The target is a protein from Rhodobacterales annotated as NADH ubiquinone oxidoreductase, possibly a single domain of it. Its site is a patch of strands rich in aromatic side chains and arginines, bordered by a helix and several loops.

Target sequence: MIDRFTRRGALALLIALPAALQARDMTIDDFTGDAAARWRFFTDQVMGGVSTGTLTFGTLDGEAAMQITGDVSTENRGGFVQARHDLPGGLPSDTSALRIRALGNGQRYFLHLRTSGMMLPGQYWQAGFDAGPDWSEVTLPLSAFKPSGNLVRRPPSGDTIRSVALVAYGRDHQAEVALSRIDAL

The starting design is a 70-residue minibinder: MEKRVKIRFTDEEWKDLFPLLRWIGDVDPDSKIENDDKNEIVIITLYKEKDLEVVLKHLKEYKIDYEILN

Predicted complex (target, then binder):
Amino acid sequence: MIDRFTRRGALALLIALPAALQARDMTIDDFTGDAAARWRFFTDQVMGGVSTGTLTFGTLDGEAAMQITGDVSTENRGGFVQARHDLPGGLPSDTSALRIRALGNGQRYFLHLRTSGMMLPGQYWQAGFDAGPDWSEVTLPLSAFKPSGNLVRRPPSGDTIRSVALVAYGRDHQAEVALSRIDAL
Amino acid sequence: MEKRVKIRFTDEEWKDLFPLLRWIGDVDPDSKIENDDKNEIVIITLYKEKDLEVVLKHLKEYKIDYEILN
């Protein structure tokens, strides 16, 4: 059958792969329902920092969303506010990227991943993105996530991921960032 | 159980210690982290044996100097 479509039709099938192939995407959260129960918010105050912030859920610019607002300070060796979603079953093992739909104040924010099977559960993988004033999609390949600390490791695989966090991190700034969607690709 | 761990760190080691301290604050809100930044000492008070095991494993892996207090 495929050989009979060796002209540009076979290439068109590969190029025009329907959105149904992308329907193997797994929604991590679309921020509907009881989204507040799925996310834990905390700041560097847990370890003596002075950052402040809030996590809110609601409609923002027409989309159900989670929003961090706050004042991030690196004082007292701090420098974060974050919202974390636990993923005790992990993500599909063939996950190649995370896709987010984000809106913010033009500052740079991060996703942090934690994985099972590491000796050090405090370790994380980090990828950054800029959150502009209009809703936009950002795709963050798993291969683009960088490990914390000096240890060299392979990129995380989807089945080992145990949490994802939205983090305002690493410098003094006003945090204002929202997600309306996060998917595993 | 109540166990206190005194940690001495350098500025270079801080980047490896920070994720551990964040993790502790996340998994047990009753834990205590006392940061004496002037002397580069952190004292952690832990109430769960499994958390102590994780902390000690992390400190040993990164070769961060520590002492268990009575």

Every structure and binding outcome described here is computed, not measured. Each candidate makes replacements in the reference, the best binder so far, and they carry forward only if that candidate becomes the new reference.

At the start, the binder's first helix lies across target M47, F80 and Y169, while its second helix meets target L120 and P121.

What do F18K, D26G and V54D do together?

This candidate is predicted to bind more weakly. In the reference, binder F18 rests against target M47, F80 and Y169, D26 forms salt bridges with target R40, R84 and R114, and V54 touches target P121. The candidate has no reliable placement, so its contacts are unknown. Lysine may suit the nonpolar patch poorly, but its effect is not isolated.

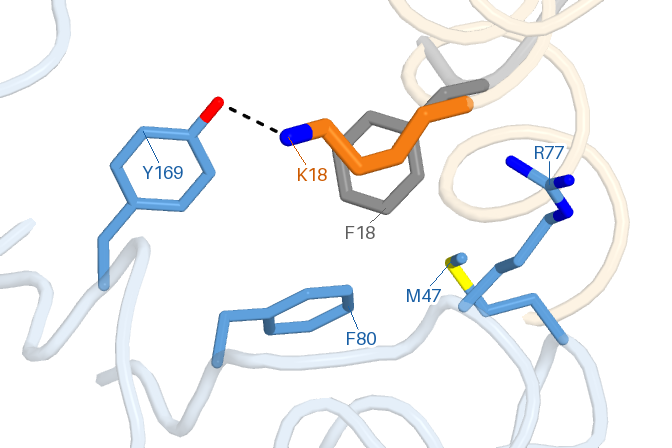
F18K, with the old side chain in gray, the new one in orange, and target M47, R77, F80 and Y169 in blue. Here and below, any dashes link polar atoms that lie close in one sampled model; the text goes by what most predictions agree on, which may be fewer bonds.

What if F18K and D26G come with H58E?

Predicted binding is far weaker. The same aromatic ring and acidic side chain leave the first helix, while H58, in the second, has no steady target contact to lose. The contacts do not explain the larger drop.

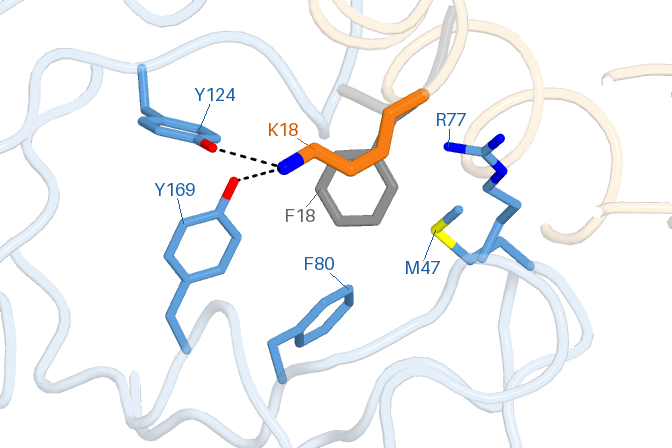
F18K beside target M47, R77, F80, Y124 and Y169.

How does a candidate with F9Y, K15Y, F18H and E40G fare?

It is predicted to bind more weakly, and its position on the target is uncertain. Binder F9, in the first strand, normally leans on target R77, while K15 and E40 make little or no contact. More polar rings at positions 9 and 18 could be responsible.

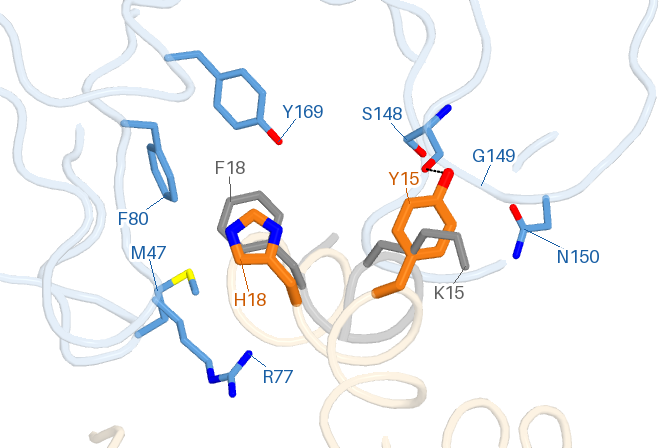
F18H and K15Y with target M47, F80, N150 and Y169.

What about L21Q, N35I and E40I?

Together they are predicted to diminish binding. Binder L21, in the first helix, covers target M47, whereas strand residues N35 and E40 only graze the target. No dependable complex emerges, but polar glutamine is plausibly a poorer neighbour for methionine.

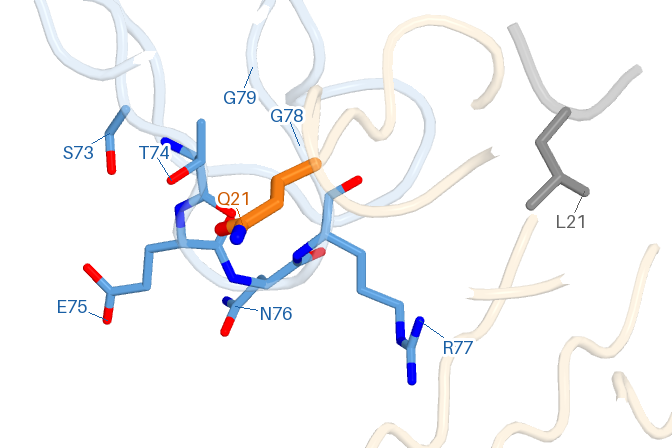
L21Q overlaid on the reference pose, with target S73 through G79.

What comes of pairing F9Y with R22L?

Predicted binding is weaker. Binder R22 reaches from the first helix to target F80 and Y124 and hydrogen-bonds to target Q82 and H112. Short, branched leucine may fit that space badly, though the new pose is uncertain and F9Y may contribute.

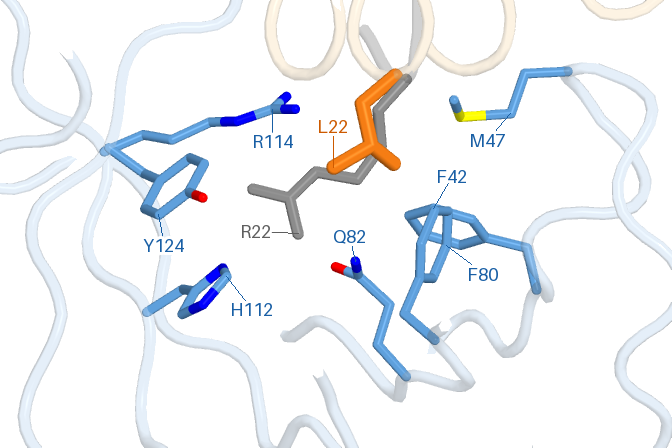
R22L among target F80, Q82, H112, R114 and Y124.

What does E12V do alone?

It is predicted to diminish binding. E12, in the binder's first helix, has no lasting contact with the target, and the candidate cannot be placed reliably, so contacts offer no explanation.

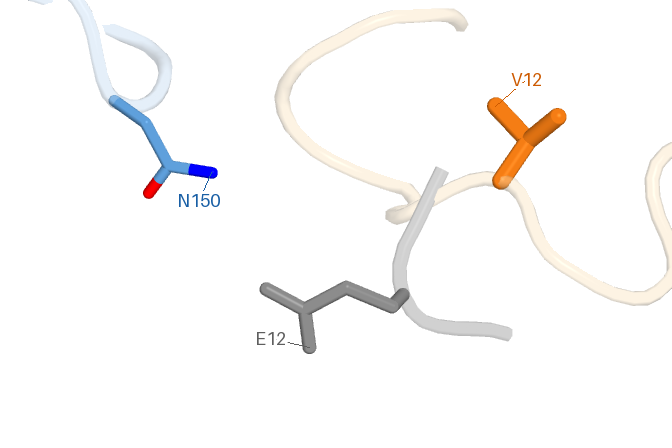
E12V overlaid on the reference pose, with target N150.

And F18A alone?

The candidate is predicted to bind more weakly and finds no convincing pose. Alanine is probably too small to span target M47, F80 and Y169. Because this replacement stands alone, it points to the phenyl ring itself as useful.

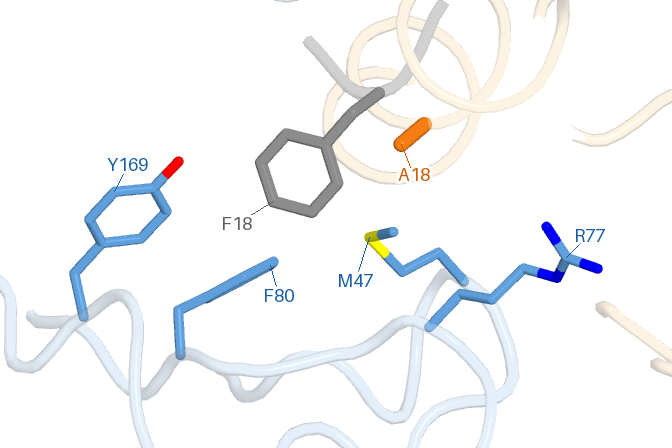
F18A facing target M47, R77, F80 and Y169.

What is the effect of W14D?

Predicted binding is weaker. Binder W14, in the first helix, lies against target M47 and R77. Aspartate could in principle pair with arginine, but no trustworthy pose shows this, and losing the broad ring likely costs more than the charge offers.

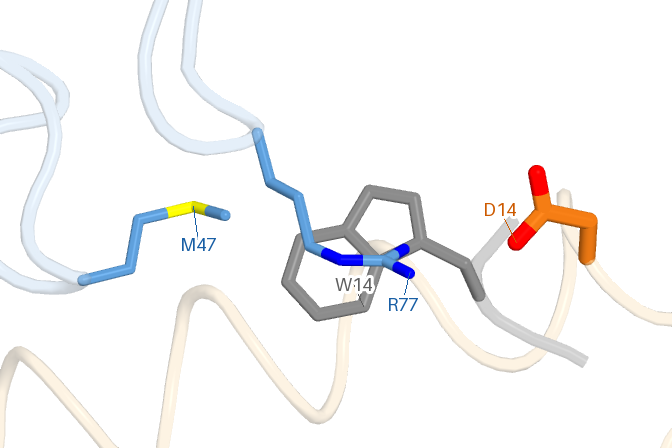
W14D next to target M47 and R77.

How do F18Y, P29V, N35S and Y62R perform as a set?

They are predicted to diminish binding, with the new contacts unresolved. Binder P29 and N35 only brush the target, so likelier causes are the added hydroxyl near target M47, F80 and Y169, or the swap of a ring for a charge beside target L120.

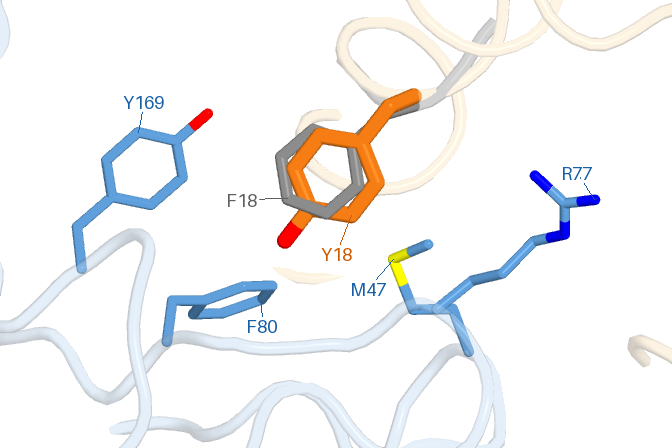
F18Y overlaid on the reference pose, with target M47, R77, F80 and Y169.

What happens with R22W?

This candidate is predicted to bind more weakly. It gives up the arginine that hydrogen-bonds to target Q82 and H112, and rigid tryptophan may be too bulky between target F80 and Y124. Without a reliable pose, that remains an inference.

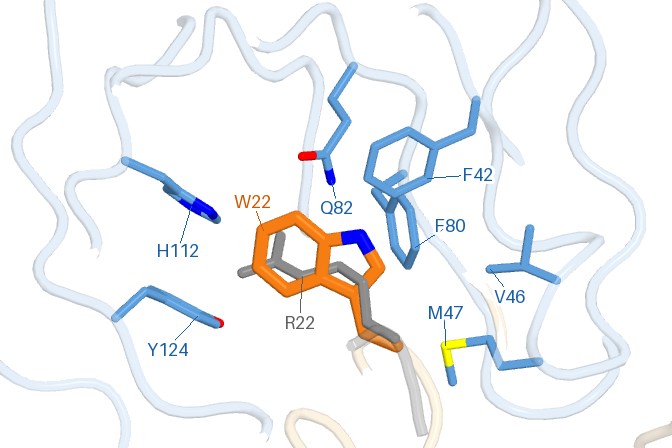
R22W with target F42, F80, Q82, H112 and Y124.

What follows from F9L, L21N, R22Y and D37E?

Weaker binding is predicted. The set alters binder F9 and the loop residue D37, which both meet target R77, the latter through a salt bridge. It also makes a neighbour of target M47 polar and puts a ring at position 22. The placement is uncertain, and any of these could matter.

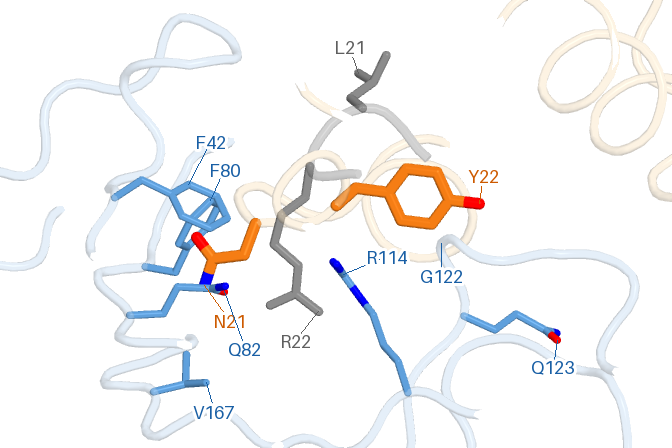
R22Y and L21N overlaid on the reference pose, with target F42, F80, Q82 and R114.

Where do K15D, V54D and Y62F lead?

This candidate is predicted to bind more tightly and becomes the reference. In the binder's second helix, D54 still touches target P121 and F62 still touches target L120, while position 15 stays out of contact. The gains are nearby: binder K57 now meets target L120, and binder H58 hydrogen-bonds to the backbone of target P121. The helix may sit better against this loop, though no single replacement can be credited.

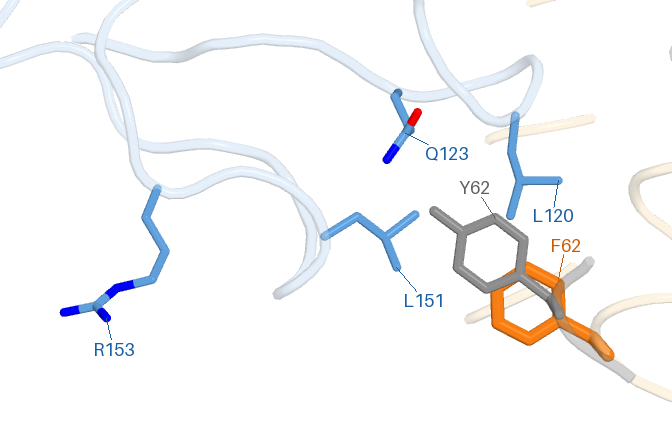
Y62F beside target L120, Q123, L151 and R153.

What do R22M and E40M do to this reference?

They are predicted to boost binding, and both carry forward. Binder M22 gives up the hydrogen bonds to target Q82 and H112 but nestles against target F80, H112 and Y124. Methionine is unbranched and flexible like arginine, yet puts no positive charge near target R114, which may explain the gain. Its effect is not separated from that of M40, which only skims target R77, as E40 does.

Elsewhere, binder D16 gains hydrogen bonds to target N150, and P19 shifts from target G122 to Y124. Binder L20 and G25 lose their contacts with target P121 and R40, respectively.

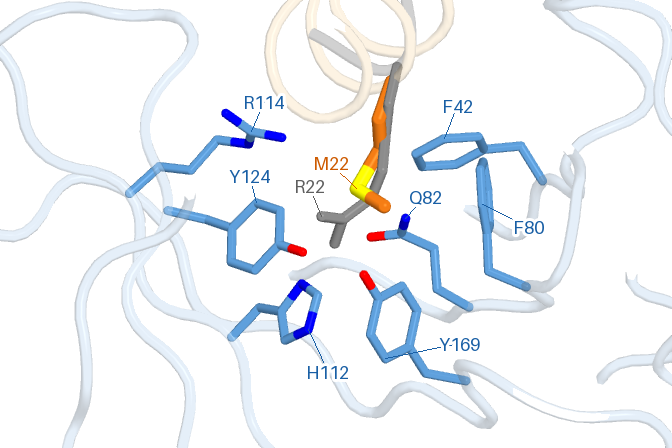
R22M among target F80, Q82, H112, R114 and Y124.

How about D16S, F18Q, D26A and E61K?

Predicted binding is far weaker, and no credible pose remains. Each replaced side chain has partners on the target: N150 for binder D16, the nonpolar patch for F18, R40 and R84 for D26, and L120 and L151 for E61. Disturbing them together probably accounts for the large drop.

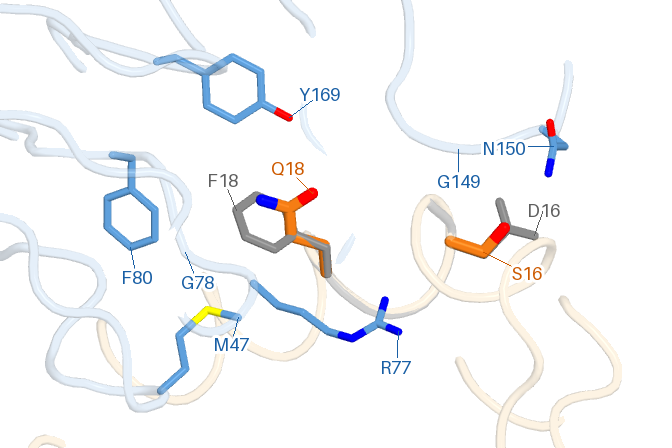
F18Q and D16S overlaid on the reference pose, with target M47, F80, N150 and Y169.

What does I44L do by itself?

Predicted binding is stronger, so L44 joins the reference. Neither side chain at this position in the binder's third strand makes steady target contact, but binder L20 gains a backbone-to-backbone hydrogen bond with target G122. A change in the binder's internal packing may adjust its first helix.

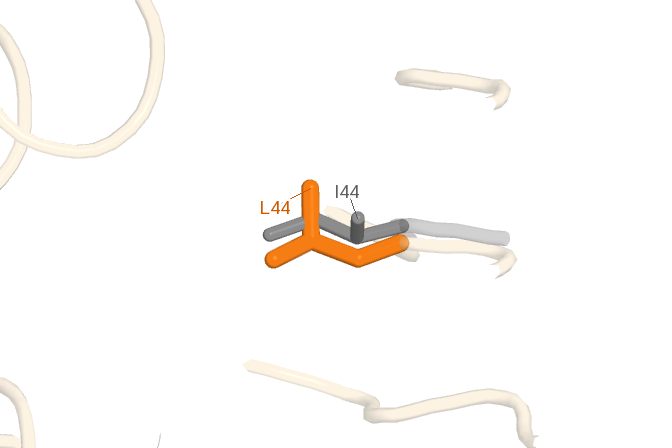
I44L, with no target residue close enough to be drawn.

What results from D16N, D26G, N35V and H58E?

The candidate is predicted to bind more tightly and takes over as the reference. Binder N16 keeps the hydrogen bonds to target N150 and adds one from its backbone to target Q123. V35 rests on target M47, where asparagine only brushes target N76 and R77. Whereas binder H58 simply touches target G122, E58 also reaches target L120 and hydrogen-bonds to the G122 backbone and to Q123.

Binder G26 gives up salt bridges to target R40 and R84, but its backbone and that of G25 now bond to R40. Binder F18 and K57 lose touch with target G78 and L120, respectively. The gains apparently outweigh the losses. D26G and H58E, like V54D, also appear in candidates with weaker predicted binding, which casts suspicion on their companion there, F18K, although the background differs.

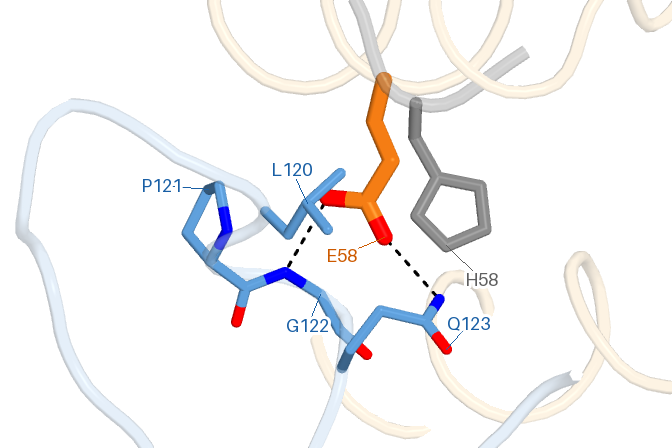
H58E alongside target L120, P121, G122 and Q123.

How do F9E, W14Y and L20H affect the design?

They are predicted to diminish binding sharply. Binder F9 loses its ring beside target R77, W14 takes a smaller one beside target M47 and R77, and L20, whose backbone bonds to target G122, becomes more polar. Poorer packing is a plausible cause, but the new arrangement is too uncertain to tell.

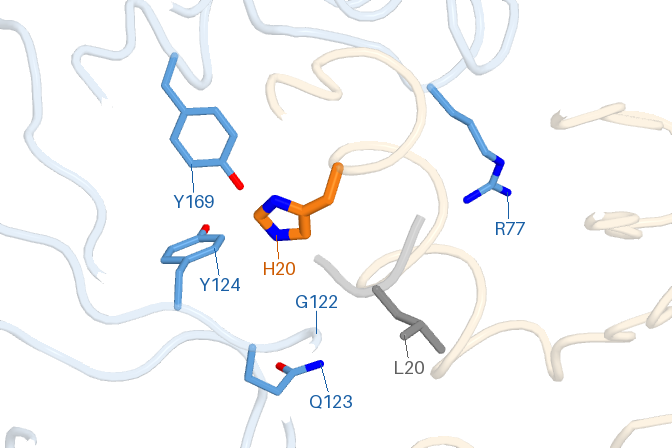
L20H overlaid on the reference pose, with target R77, G122, Q123, Y124 and Y169.

What happens when P19S is combined with F62H?

The pair makes predicted binding far weaker. Binder P19, in the first helix, fits against target Q123, Y124 and S148 and bonds through its backbone to target R114; serine keeps only the Y124 contact. Binder F62 covers target L120, Q123 and L151, while histidine scarcely reaches L120. Binder N16 and L20 lose hydrogen bonds too. New contacts with target V46, G78 and P121 seemingly cannot offset this retreat from the loops.

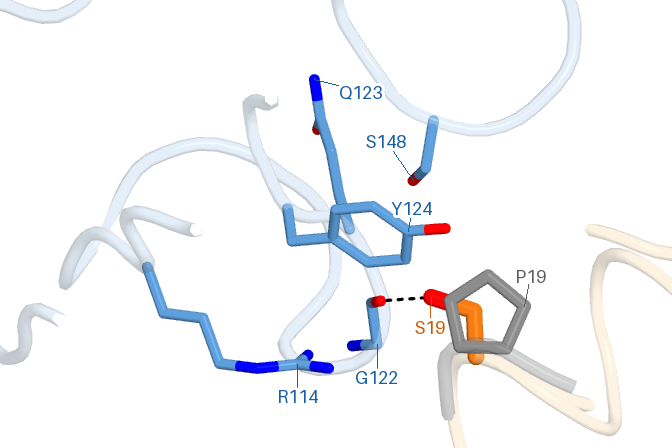
P19S with target R114, G122, Q123, Y124 and S148.

The best design overall carries K15D, D16N, R22M, D26G, N35V, E40M, I44L, V54D, H58E and Y62F. It is predicted to bind far more tightly than the start, with a confidently modelled interface.

Its sequence is: MEKRVKIRFTDEEWDNLFPLLMWIGGVDPDSKIEVDDKNMIVILTLYKEKDLEDVLKELKEFKIDYEILN

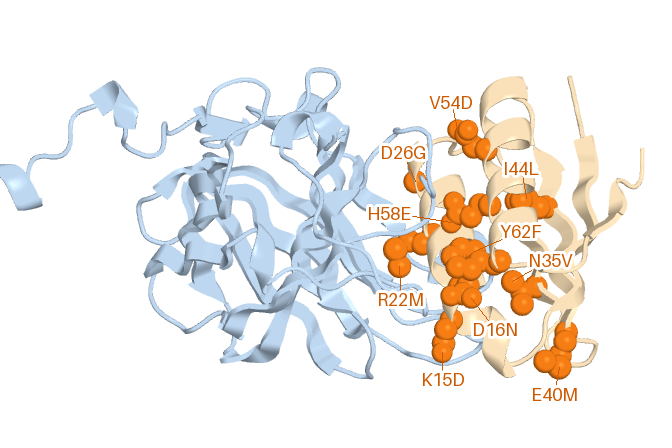
The whole final complex, with the target in pale blue, the binder in pale orange and side chains that differ from the start as orange spheres.

What does this target want from a binder?

The predictions favor a nonpolar centre: phenylalanine at binder position 18 against target M47, F80 and Y169, with binder W14, L21, I33 and V35 also surrounding M47. At position 22 they favor flexible, uncharged methionine among the target's rings. At one edge, binder F9 and W14 lie against target R77 while D11 and D37 pair with its charge.

Along the target's L120 to Y124 and S148 to L151 loops, they favor close packing from binder P19, W23 and F62, with hydrogen bonds from N16, E58 and the L20 backbone. Near target R40, backbone hydrogen bonds can serve without an acidic side chain at position 26. Away from the interface, leucine is preferred to isoleucine at binder position 44.

The clearest things to avoid are alanine at binder position 18, aspartate at 14, tryptophan at 22 and, for no evident reason, valine at 12. The predictions also disfavor more polar residues at 9 and 18 through 21, and histidine or arginine at 62, though that evidence comes only from combined replacements.